# A minibinder on the surface of biphenyl 2,3-dioxygenase

The binder covers a surface of helices, strands and loops on biphenyl 2,3-dioxygenase from Pseudomonadota, where aromatic and charged side chains lie close together.

Target sequence, possibly one domain of the enzyme: MTAPTRLSHIVHRTNELKVMCDWYCAVLEAHVVFANDRIAFLTYDDEHHRIAFAATAEFAPRPTVPTVGFYHVAFTYETLGDLLDTYERLLAAGIRPWRTINHGPTMSFYYADPDGNDVELQVDRFKDPLDAQTWMHGTAFANNPIGIEVRPEDLRRRLEDGEPFDSIMVREDELAL

Starting binder, 78 residues: DFEDEFIKQRMDKEISVAASRVFAYKAFKNGKSPFDVDVEKTRKELLELLKEIYEKFKDYMDEEDLEVLKEMLEEVEN

A model of the two together, with the target as the first chain:
Amino acid sequence: MTAPTRLSHIVHRTNELKVMCDWYCAVLEAHVVFANDRIAFLTYDDEHHRIAFAATAEFAPRPTVPTVGFYHVAFTYETLGDLLDTYERLLAAGIRPWRTINHGPTMSFYYADPDGNDVELQVDRFKDPLDAQTWMHGTAFANNPIGIEVRPEDLRRRLEDGEPFDSIMVREDELAL
Amino acid sequence: DFEDEFIKQRMDKEISVAASRVFAYKAFKNGKSPFDVDVEKTRKELLELLKEIYEKFKDYMDEEDLEVLKEMLEEVEN
């Protein structure tokens, strides 16, 4: 049996091609590989495209009521410093997250793109995914599978003070157990 | 309390969307976008969006939320 090796790319339908391209280029430090008036392909690594947009019709706006479908896409940064550098750069540009949370397995900052799609920027707590799975079967996750809100500025201060990564990534509700 | 947290999260997301659109407007206005955008149409749409957010969520906004909206309005107006 053979599984896929990687997620290749995502494609958004949009009525706002130019707006969406500029936002994703800024957020992901991506660049345009190809674009015309109707489509655009972006990448941030060596893949031919990671994010694409199709402005090929007049689409209905996003629903404003709870609706089944695609929820969010997540992008992982290698270090907490990279995530915080990104947060600070985006804030200086006026791009603000709507949620900053320690899920346990990840430290996650959620943004909404110009069309209202959720984008999660995250760093993994555990180097080995099996350790994340083990943690998720523990009591802290059973009691709170959502997470604990954090302040990125507090995370930056702790990092600058020399607090170890493993200590910063501990959720406060683990300490009460 | 539970319902209030849900509404505040929705508010925070709508503010985040608005901030993302203001970013794109500023990039175009300052000549930093490789794409052409109808500046005046975009400005009018953003002003209407910001007003709608205020009217929808004003009873849930704290002082910091209002300051963020004010900053965005200033960016769009000039």
């Amino acid at each position: 049996m053979t599984a896929p090796t990687r997620l290749s790319h995502i494609v958004h339908r949009t009525n706002e091609l130019k707006v969406m391209c500029d936002w994703y280029c800024a957020v992901l430090e991506a660049h345009v590989v190809f674009a015309n008036d109707r489509i655009a392909f972006l990448t941030y690594d060596d893949e031919h495209h990671r994010i694409a947009f199709a402005a090929t019709a007049e689409f209905a706006p996003r629903p404003t009521v709870p609706t089944v479908g695609f929820y969010h896409v997540a992008f992982t940064y290698e270090t907490l410093g990279d995530l915080l550098d990104t947060y600070e750069r985006l804030l200086a540009a006026g791009i603000r997250p709507w949620r900053t949370i320690n899920h346990g397995p990840t430290m996650s900052f959620y943004y909404a793109d110009p069309d209202g799609n959720d984008v999660e920027l995250q760093v993994d707590r555990f180097k080995d995914p099996l350790d994340a799975q083990t943690w998720m079967h523990g009591t802290a996750f059973a009691n709170n599978p959502i997470g604990i809100e954090v302040r990125p500025e507090d995370l930056r201060r702790r990092l600058e003070d020399g607090e170890p990564f493993d200590s910063i990534m501990v959720r406060e509700d683990e300490l009460a157990l | 309390d539970f319902e209030d947290e849900f509404i505040k999260q929705r508010m925070d997301k709508e503010i985040s969307v608005a901030a993302s659109r203001v970013f794109a407007y500023k990039a175009f206005k300052n000549g930093k976008s490789p794409f052409d955008v109808d500046v005046e149409k975009t400005r009018k749409e953003l002003l209407e969006l910001l007003k709608e957010i205020y009217e929808k969520f004003k009873d849930y906004m704290d002082e910091e939320d209002l300051e963020v909206l004010k900053e965005m309005l200033e960016e769009v107006e000039n």

None of these binders has been made or tested, so structures and outcomes alike are computed. Each mutant is built from, and compared with, the best design so far, called the reference.

## The binder's first helix and loop

What do you predict for complex formation with Ser16 to Ala and Ser20 to Ala? It is predicted to be disfavoured. Both serines, in the first helix, hydrogen-bond to the backbone of target Ala112, while Ser16 also bonds to the target's Arg96 backbone and Ser20 to its Trp23. The alanines keep the packing but lose these bonds, and binder Ala19 leaves target Arg96. The missing hydroxyls are the likely cost, though their shares cannot be separated.

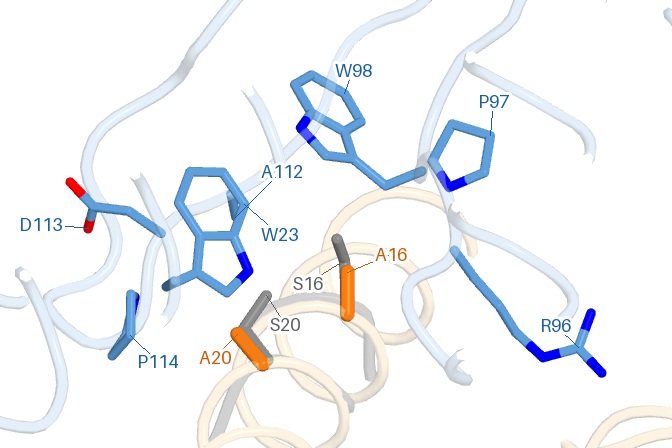
Ser16 to Ala and Ser20 to Ala, with old side chains gray, new ones orange and target residues, including Trp23, Arg96 and Ala112, blue. Only one of the repeated predictions is pictured each time, with dashes for its possible hydrogen bonds; the text goes by what most predictions agree on, which may be fewer bonds.

Do Arg21 to Tyr and Asp36 to Arg compromise binding? Yes, they are predicted to. In the first helix, Tyr21 still rests against target Pro114 but replaces a salt bridge to target Glu16 with simple packing. In the loop, position 36 loses its backbone hydrogen bond to target Lys18, a lysine that may make a poor neighbour for arginine. Either mutation could be responsible.

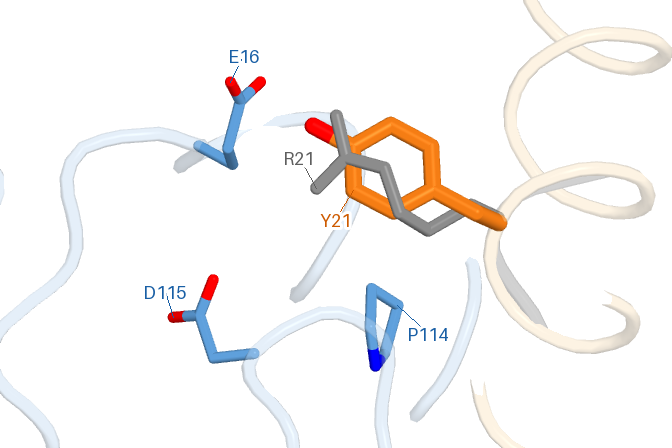
Arg21 to Tyr beside target Glu16, Pro114 and Asp115.

Is Asp12 to Glu with Asp36 to Tyr an upgrade? No, it is a predicted downgrade. Either acid at first-helix position 12 lies against target Trp98. Tyr36, however, loses the bond to target Lys18, and binder Phe35 parts from target Cys21, which suggests that the trouble lies in the loop.

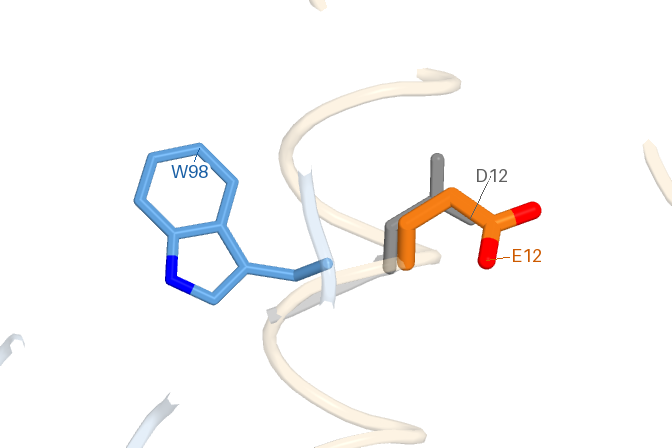
Asp12 to Glu beside target Trp98.

Do Lys26 to Glu and Phe35 to Met disrupt association? Yes, modelled association suffers. Position 26, in the first helix, gives up only a glancing contact with target Ala93. In the loop, the phenylalanine ring covers target Lys18, Cys21 and Ala35, whereas methionine keeps only Lys18. Binder Ser33 gains packing on that lysine, but both it and binder Asp36 lose their hydrogen bonds to the target, so the ring may help seat the loop.

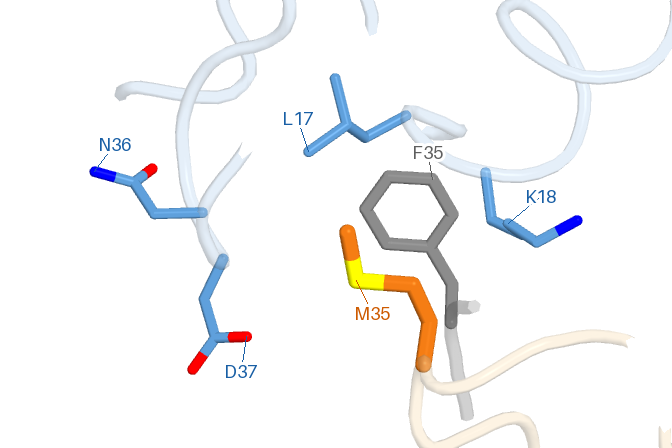
Phe35 to Met near target Leu17, Lys18, Asn36 and Asp37, with the old binder laid onto the new pose.

## Around target Trp98 and Pro114

Does the mutant with Asp12 to Lys and Val37 to His retain less affinity? No, it is predicted to hold more, and both mutations enter the reference. Lys12 lies against target Trp98 as aspartate does. In the loop, valine grazes target Lys18 and histidine makes no steady contact here, while binder Arg21 loses its salt bridge to target Glu16. These contacts do not explain the gain.

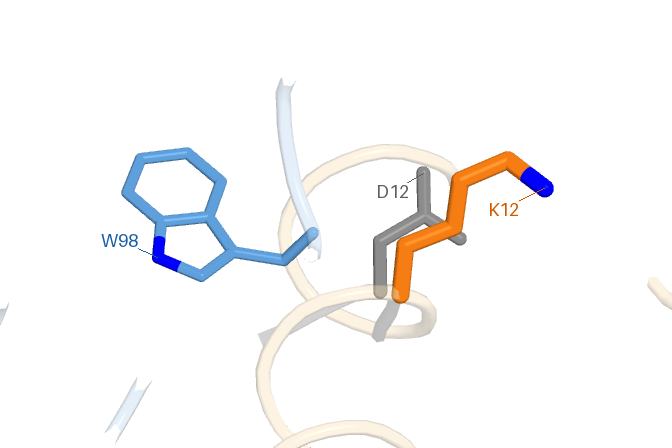
Asp12 to Lys beside target Trp98.

Is Arg21 to Asp with Phe23 to Leu better, worse or a tie? Far worse, by prediction. The mutant cannot be placed reliably on the target, so its contacts are unknown. In the reference, Arg21 rests on target Pro114, and Phe23, also in the first helix, nestles among target Trp23, Ala26, Ala93 and Ile95. Leucine may underfill that hydrophobic patch, or aspartate may be repelled by target Glu16.

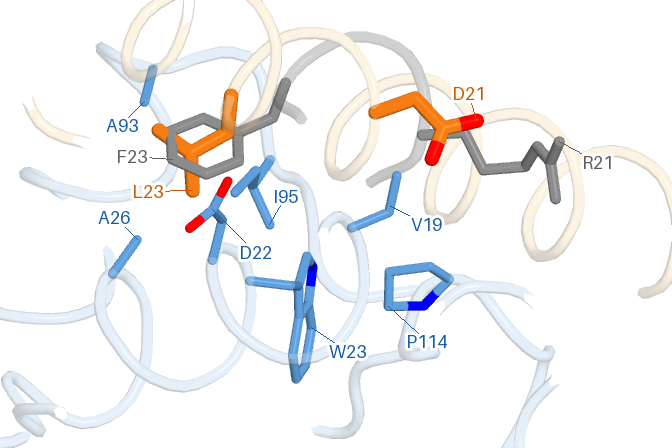
Arg21 to Asp and Phe23 to Leu near target Trp23, Ala26, Ala93, Ile95 and Pro114.

What do you predict for complex formation with Val17 to Gln? It is predicted to be favoured, and Gln17 joins the reference. From the first helix, valine only brushes the target between Ala112 and Gly116. The longer glutamine lies against target Pro114 and Gly116 and hydrogen-bonds to the proline's backbone, while binder Ser20 gains contact with target Asp113. Added reach and a polar tip probably account for the gain.

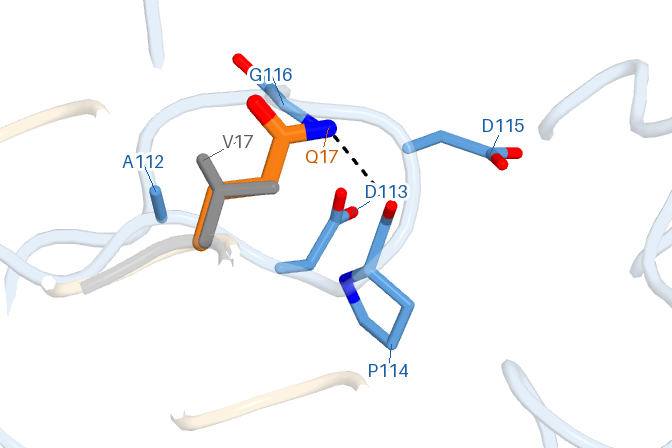
Val17 to Gln beside target Ala112 through Gly116.

Do Ser16 to Asp and Ser33 to Thr compromise binding? Yes, the predicted loss is large. No trustworthy bound arrangement emerges. In the reference, Ser16 bonds to the target backbone at Arg96 and Ala112, and the loop's Ser33 bonds to target Asp22. Threonine keeps a hydroxyl, but charged aspartate cannot donate a side-chain hydrogen bond, making it the likelier, though unproven, cause.

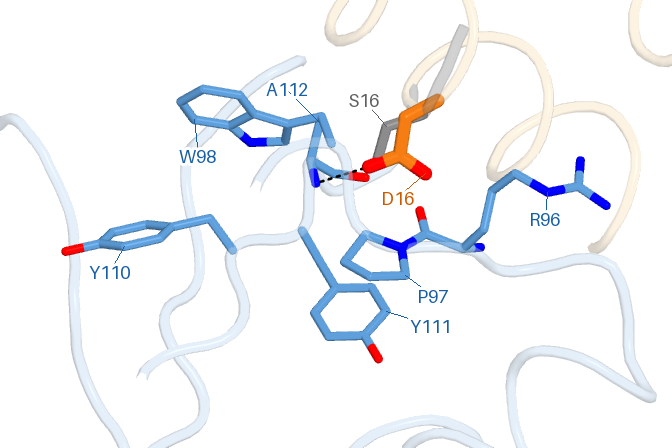
Ser16 to Asp near target Arg96, Trp98 and Ala112.

Is Gln9 to Glu an upgrade? No, it is predicted to be a sideways move, and Gln9 stays. Early in the first helix, glutamate keeps the contact with target Trp98 and adds a salt bridge to target Arg99. The attraction may only repay the cost of drawing both charges away from water.

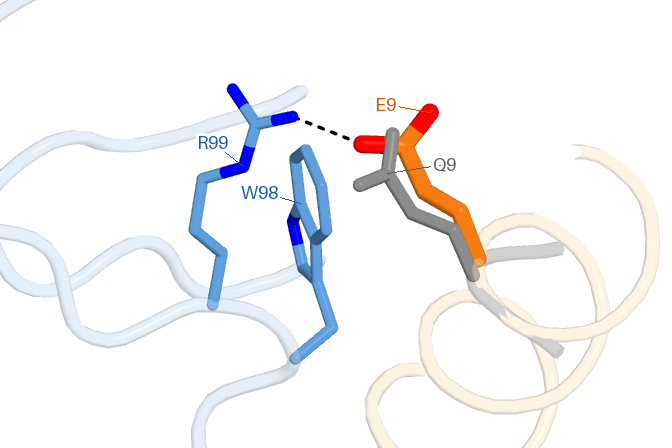
Gln9 to Glu beside target Trp98 and Arg99.

## Along the first helix

Do Gln17 to Leu and Phe23 to Trp disrupt association? Yes, it is predicted to weaken. Leucine still meets target Pro114 and Gly116 but cannot make glutamine's hydrogen bond, and binder Ser20 leaves target Asp113. The binder's new tryptophan keeps the phenylalanine's partners and adds target Asp22. The lost bond is a plausible cause, although the bulkier ring may also cost something.

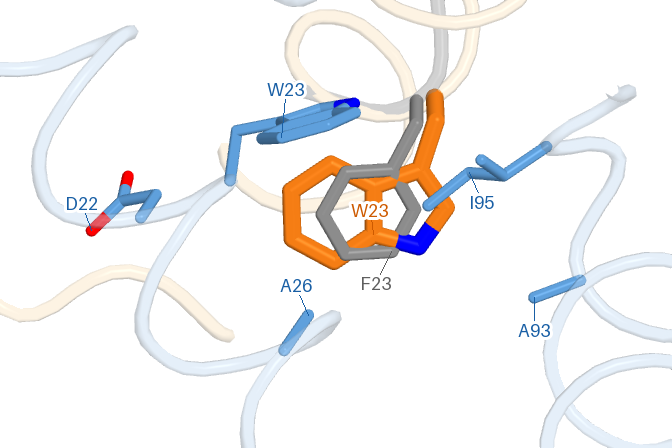
Binder Phe23 to Trp among target Asp22, Trp23, Ala26, Ala93 and Ile95.

Does the mutant with Ser20 to Tyr and Ser33 to Asn retain less affinity? Yes, it is predicted to retain far less. Its position on the target is too uncertain to show contacts. Ser20 fits closely among target Trp23, Ala112, Asp113 and Pro114, where a tyrosine ring probably has no room. Asparagine may also disturb the loop's bond to target Asp22.

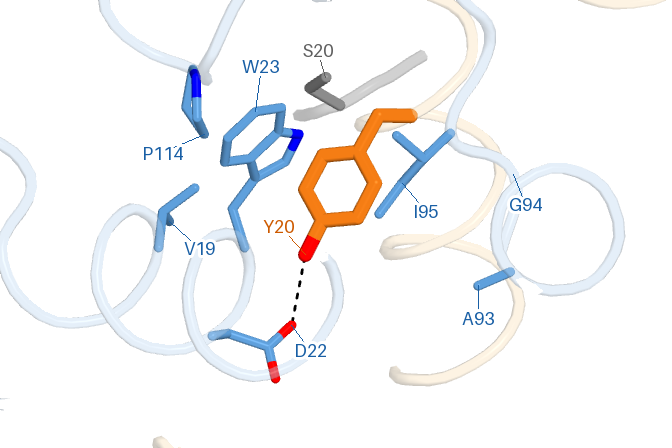
Ser20 to Tyr near target Val19, Trp23, Ile95 and Pro114.

Is Lys13 to Glu with Asp36 to Ile better, worse or a tie? Its computed binding is far worse. Position 13 stays against target Trp98, but its salt bridge to target Asp118 becomes a pairing of negative charges. Ile36 only skims target Lys18, without the backbone bond. Both changes plausibly hurt, and a new hydrogen bond from binder Gln9 to target Arg99 does not rescue the mutant.

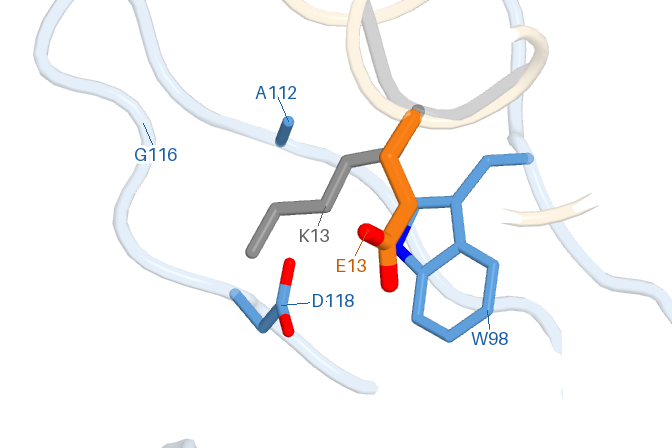
Lys13 to Glu near target Trp98, Ala112, Gly116 and Asp118.

What do you predict for complex formation with Ala24 to Val and Asp36 to Glu? It is predicted to be favoured, and both mutations are carried forward. Alanine touches only target Val19, whereas the larger valine also reaches target Asp22 and Trp23. Glu36 preserves both the negative charge and the backbone bond to target Lys18. Fuller packing may outweigh two lost contacts, binder Phe23 with target Trp23 and a salt bridge from binder Glu71 to target Arg96, but neither mutation is tested alone.

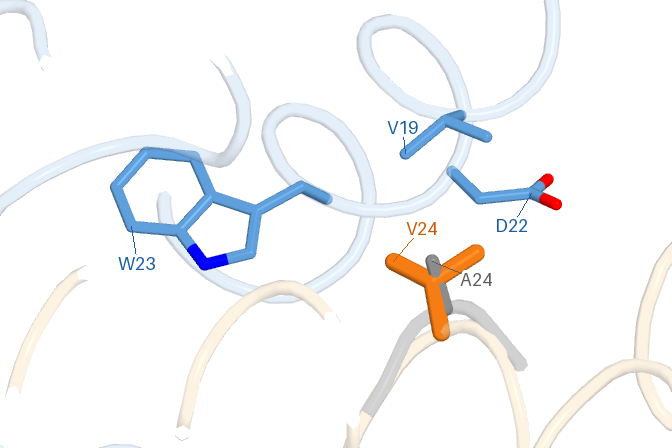
Ala24 to Val beside target Val19, Asp22 and Trp23.

Does Gln9 to Glu compromise binding in this new reference? No, it is predicted to match it, and the mutation is not kept. Glutamate again holds the contact with target Trp98 and pairs with target Arg99, showing that an added salt bridge need not improve a prediction.

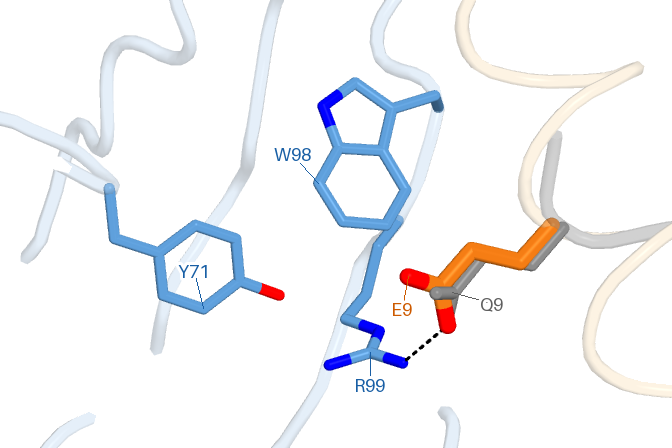
Gln9 to Glu near target Tyr71, Trp98 and Arg99.

## Around target Arg96

Is Ser33 to Ala with Val68 to Ile an upgrade? No, it is a modelled downgrade. Without its hydroxyl, position 33 loses the hydrogen bond to target Asp22, and binder Phe35 also loses touch with that aspartate. In the third helix, isoleucine leans on target Arg96 just as valine does.

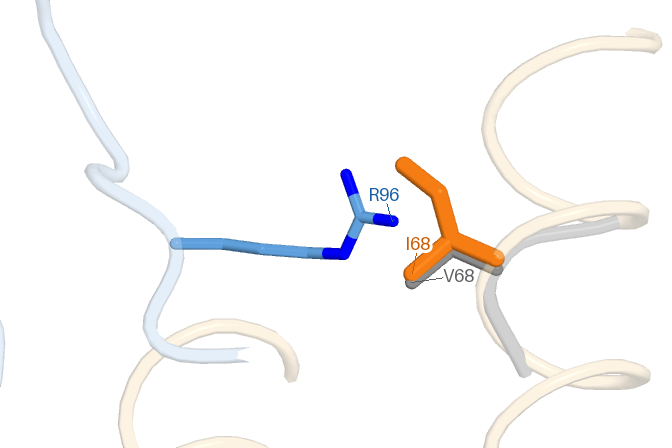
Val68 to Ile beside target Arg96.

Does Val68 to Ile alone disrupt association? No, predicted association is essentially unaffected, and Val68 stays. Either branched side chain rests against target Arg96. By inference, the previous mutant's loss comes mainly from removing Ser33.

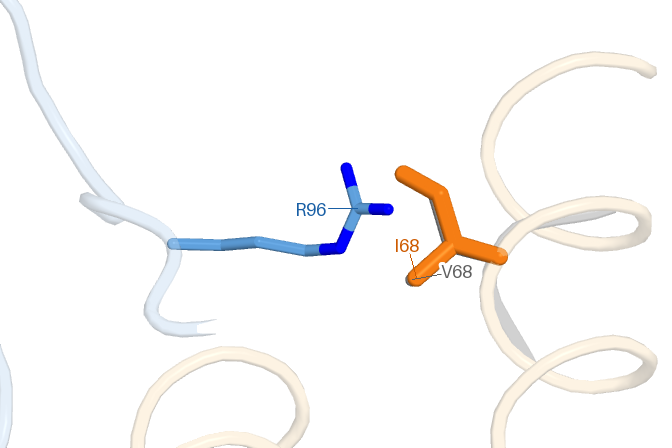
Val68 to Ile with target Arg96 alongside.

Does the Ser16 to Val mutant retain less affinity? Yes, it is predicted to retain less. Valine touches target Arg96, Trp98 and Ala112 but makes neither of serine's hydrogen bonds. Binder Lys12 and Ala19 lose their target contacts, while binder Phe35 gains target Val32. As with alanine here, nonpolar packing seems a poor substitute for the hydroxyl.

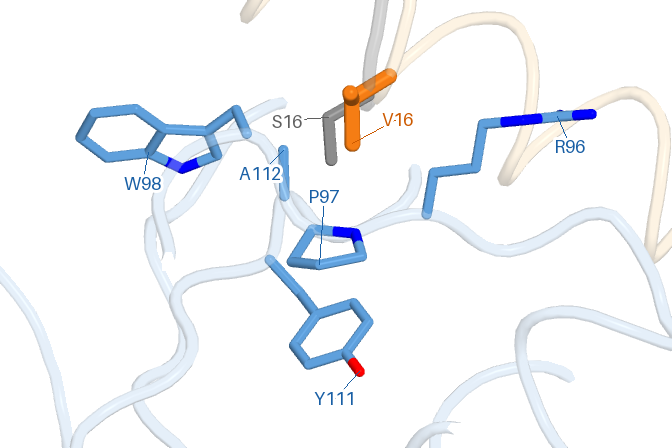
Ser16 to Val near target Arg96, Trp98 and Ala112.

## The whole interface

The best design carries Asp12 to Lys, Val17 to Gln, Ala24 to Val, Asp36 to Glu and Val37 to His. It is predicted to bind far better than the start, with a confidently modelled interface. In this model, His37 touches target Lys18 and Val19 and hydrogen-bonds to target Asp22, while binder Lys26 bonds to the backbone of target Ala93.

Final sequence: DFEDEFIKQRMKKEISQAASRVFVYKAFKNGKSPFEHDVEKTRKELLELLKEIYEKFKDYMDEEDLEVLKEMLEEVEN

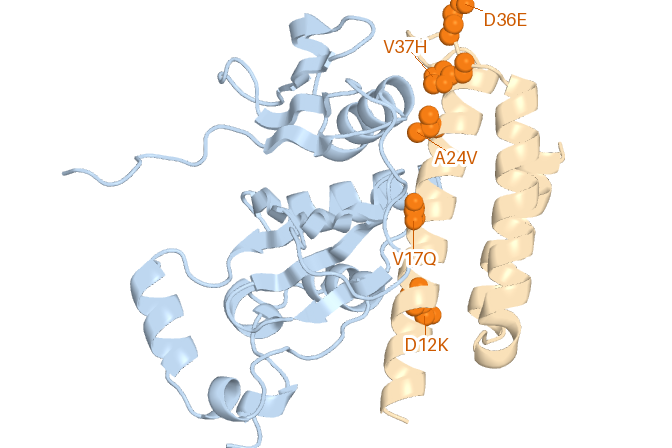
The final complex, with the target pale blue, the binder pale orange and side chains that differ from the start as orange spheres.

The predictions favour a first helix that hydrogen-bonds to the target's backbone, through small serines at binder positions 16 and 20 and a longer glutamine at 17. Around these, they favour Lys13 opposite target Asp118, Phe23 in the hydrophobic patch by target Ile95, and Val24 against target Val19 and Trp23. In the binder loop, they favour a serine hydroxyl at 33, an aromatic ring at 35 and an acid at 36. Of the retained mutations, only Gln17 shows its benefit alone.

Glutamate at binder position 9 and isoleucine at 68 are tolerated without predicted gain. The changes to avoid, mostly judged from paired mutations, are removing the hydrogen-bonding groups, adding bulk at 20, placing an acid at 13, 16 or 21, replacing either interface phenylalanine, and giving up the acid at 36.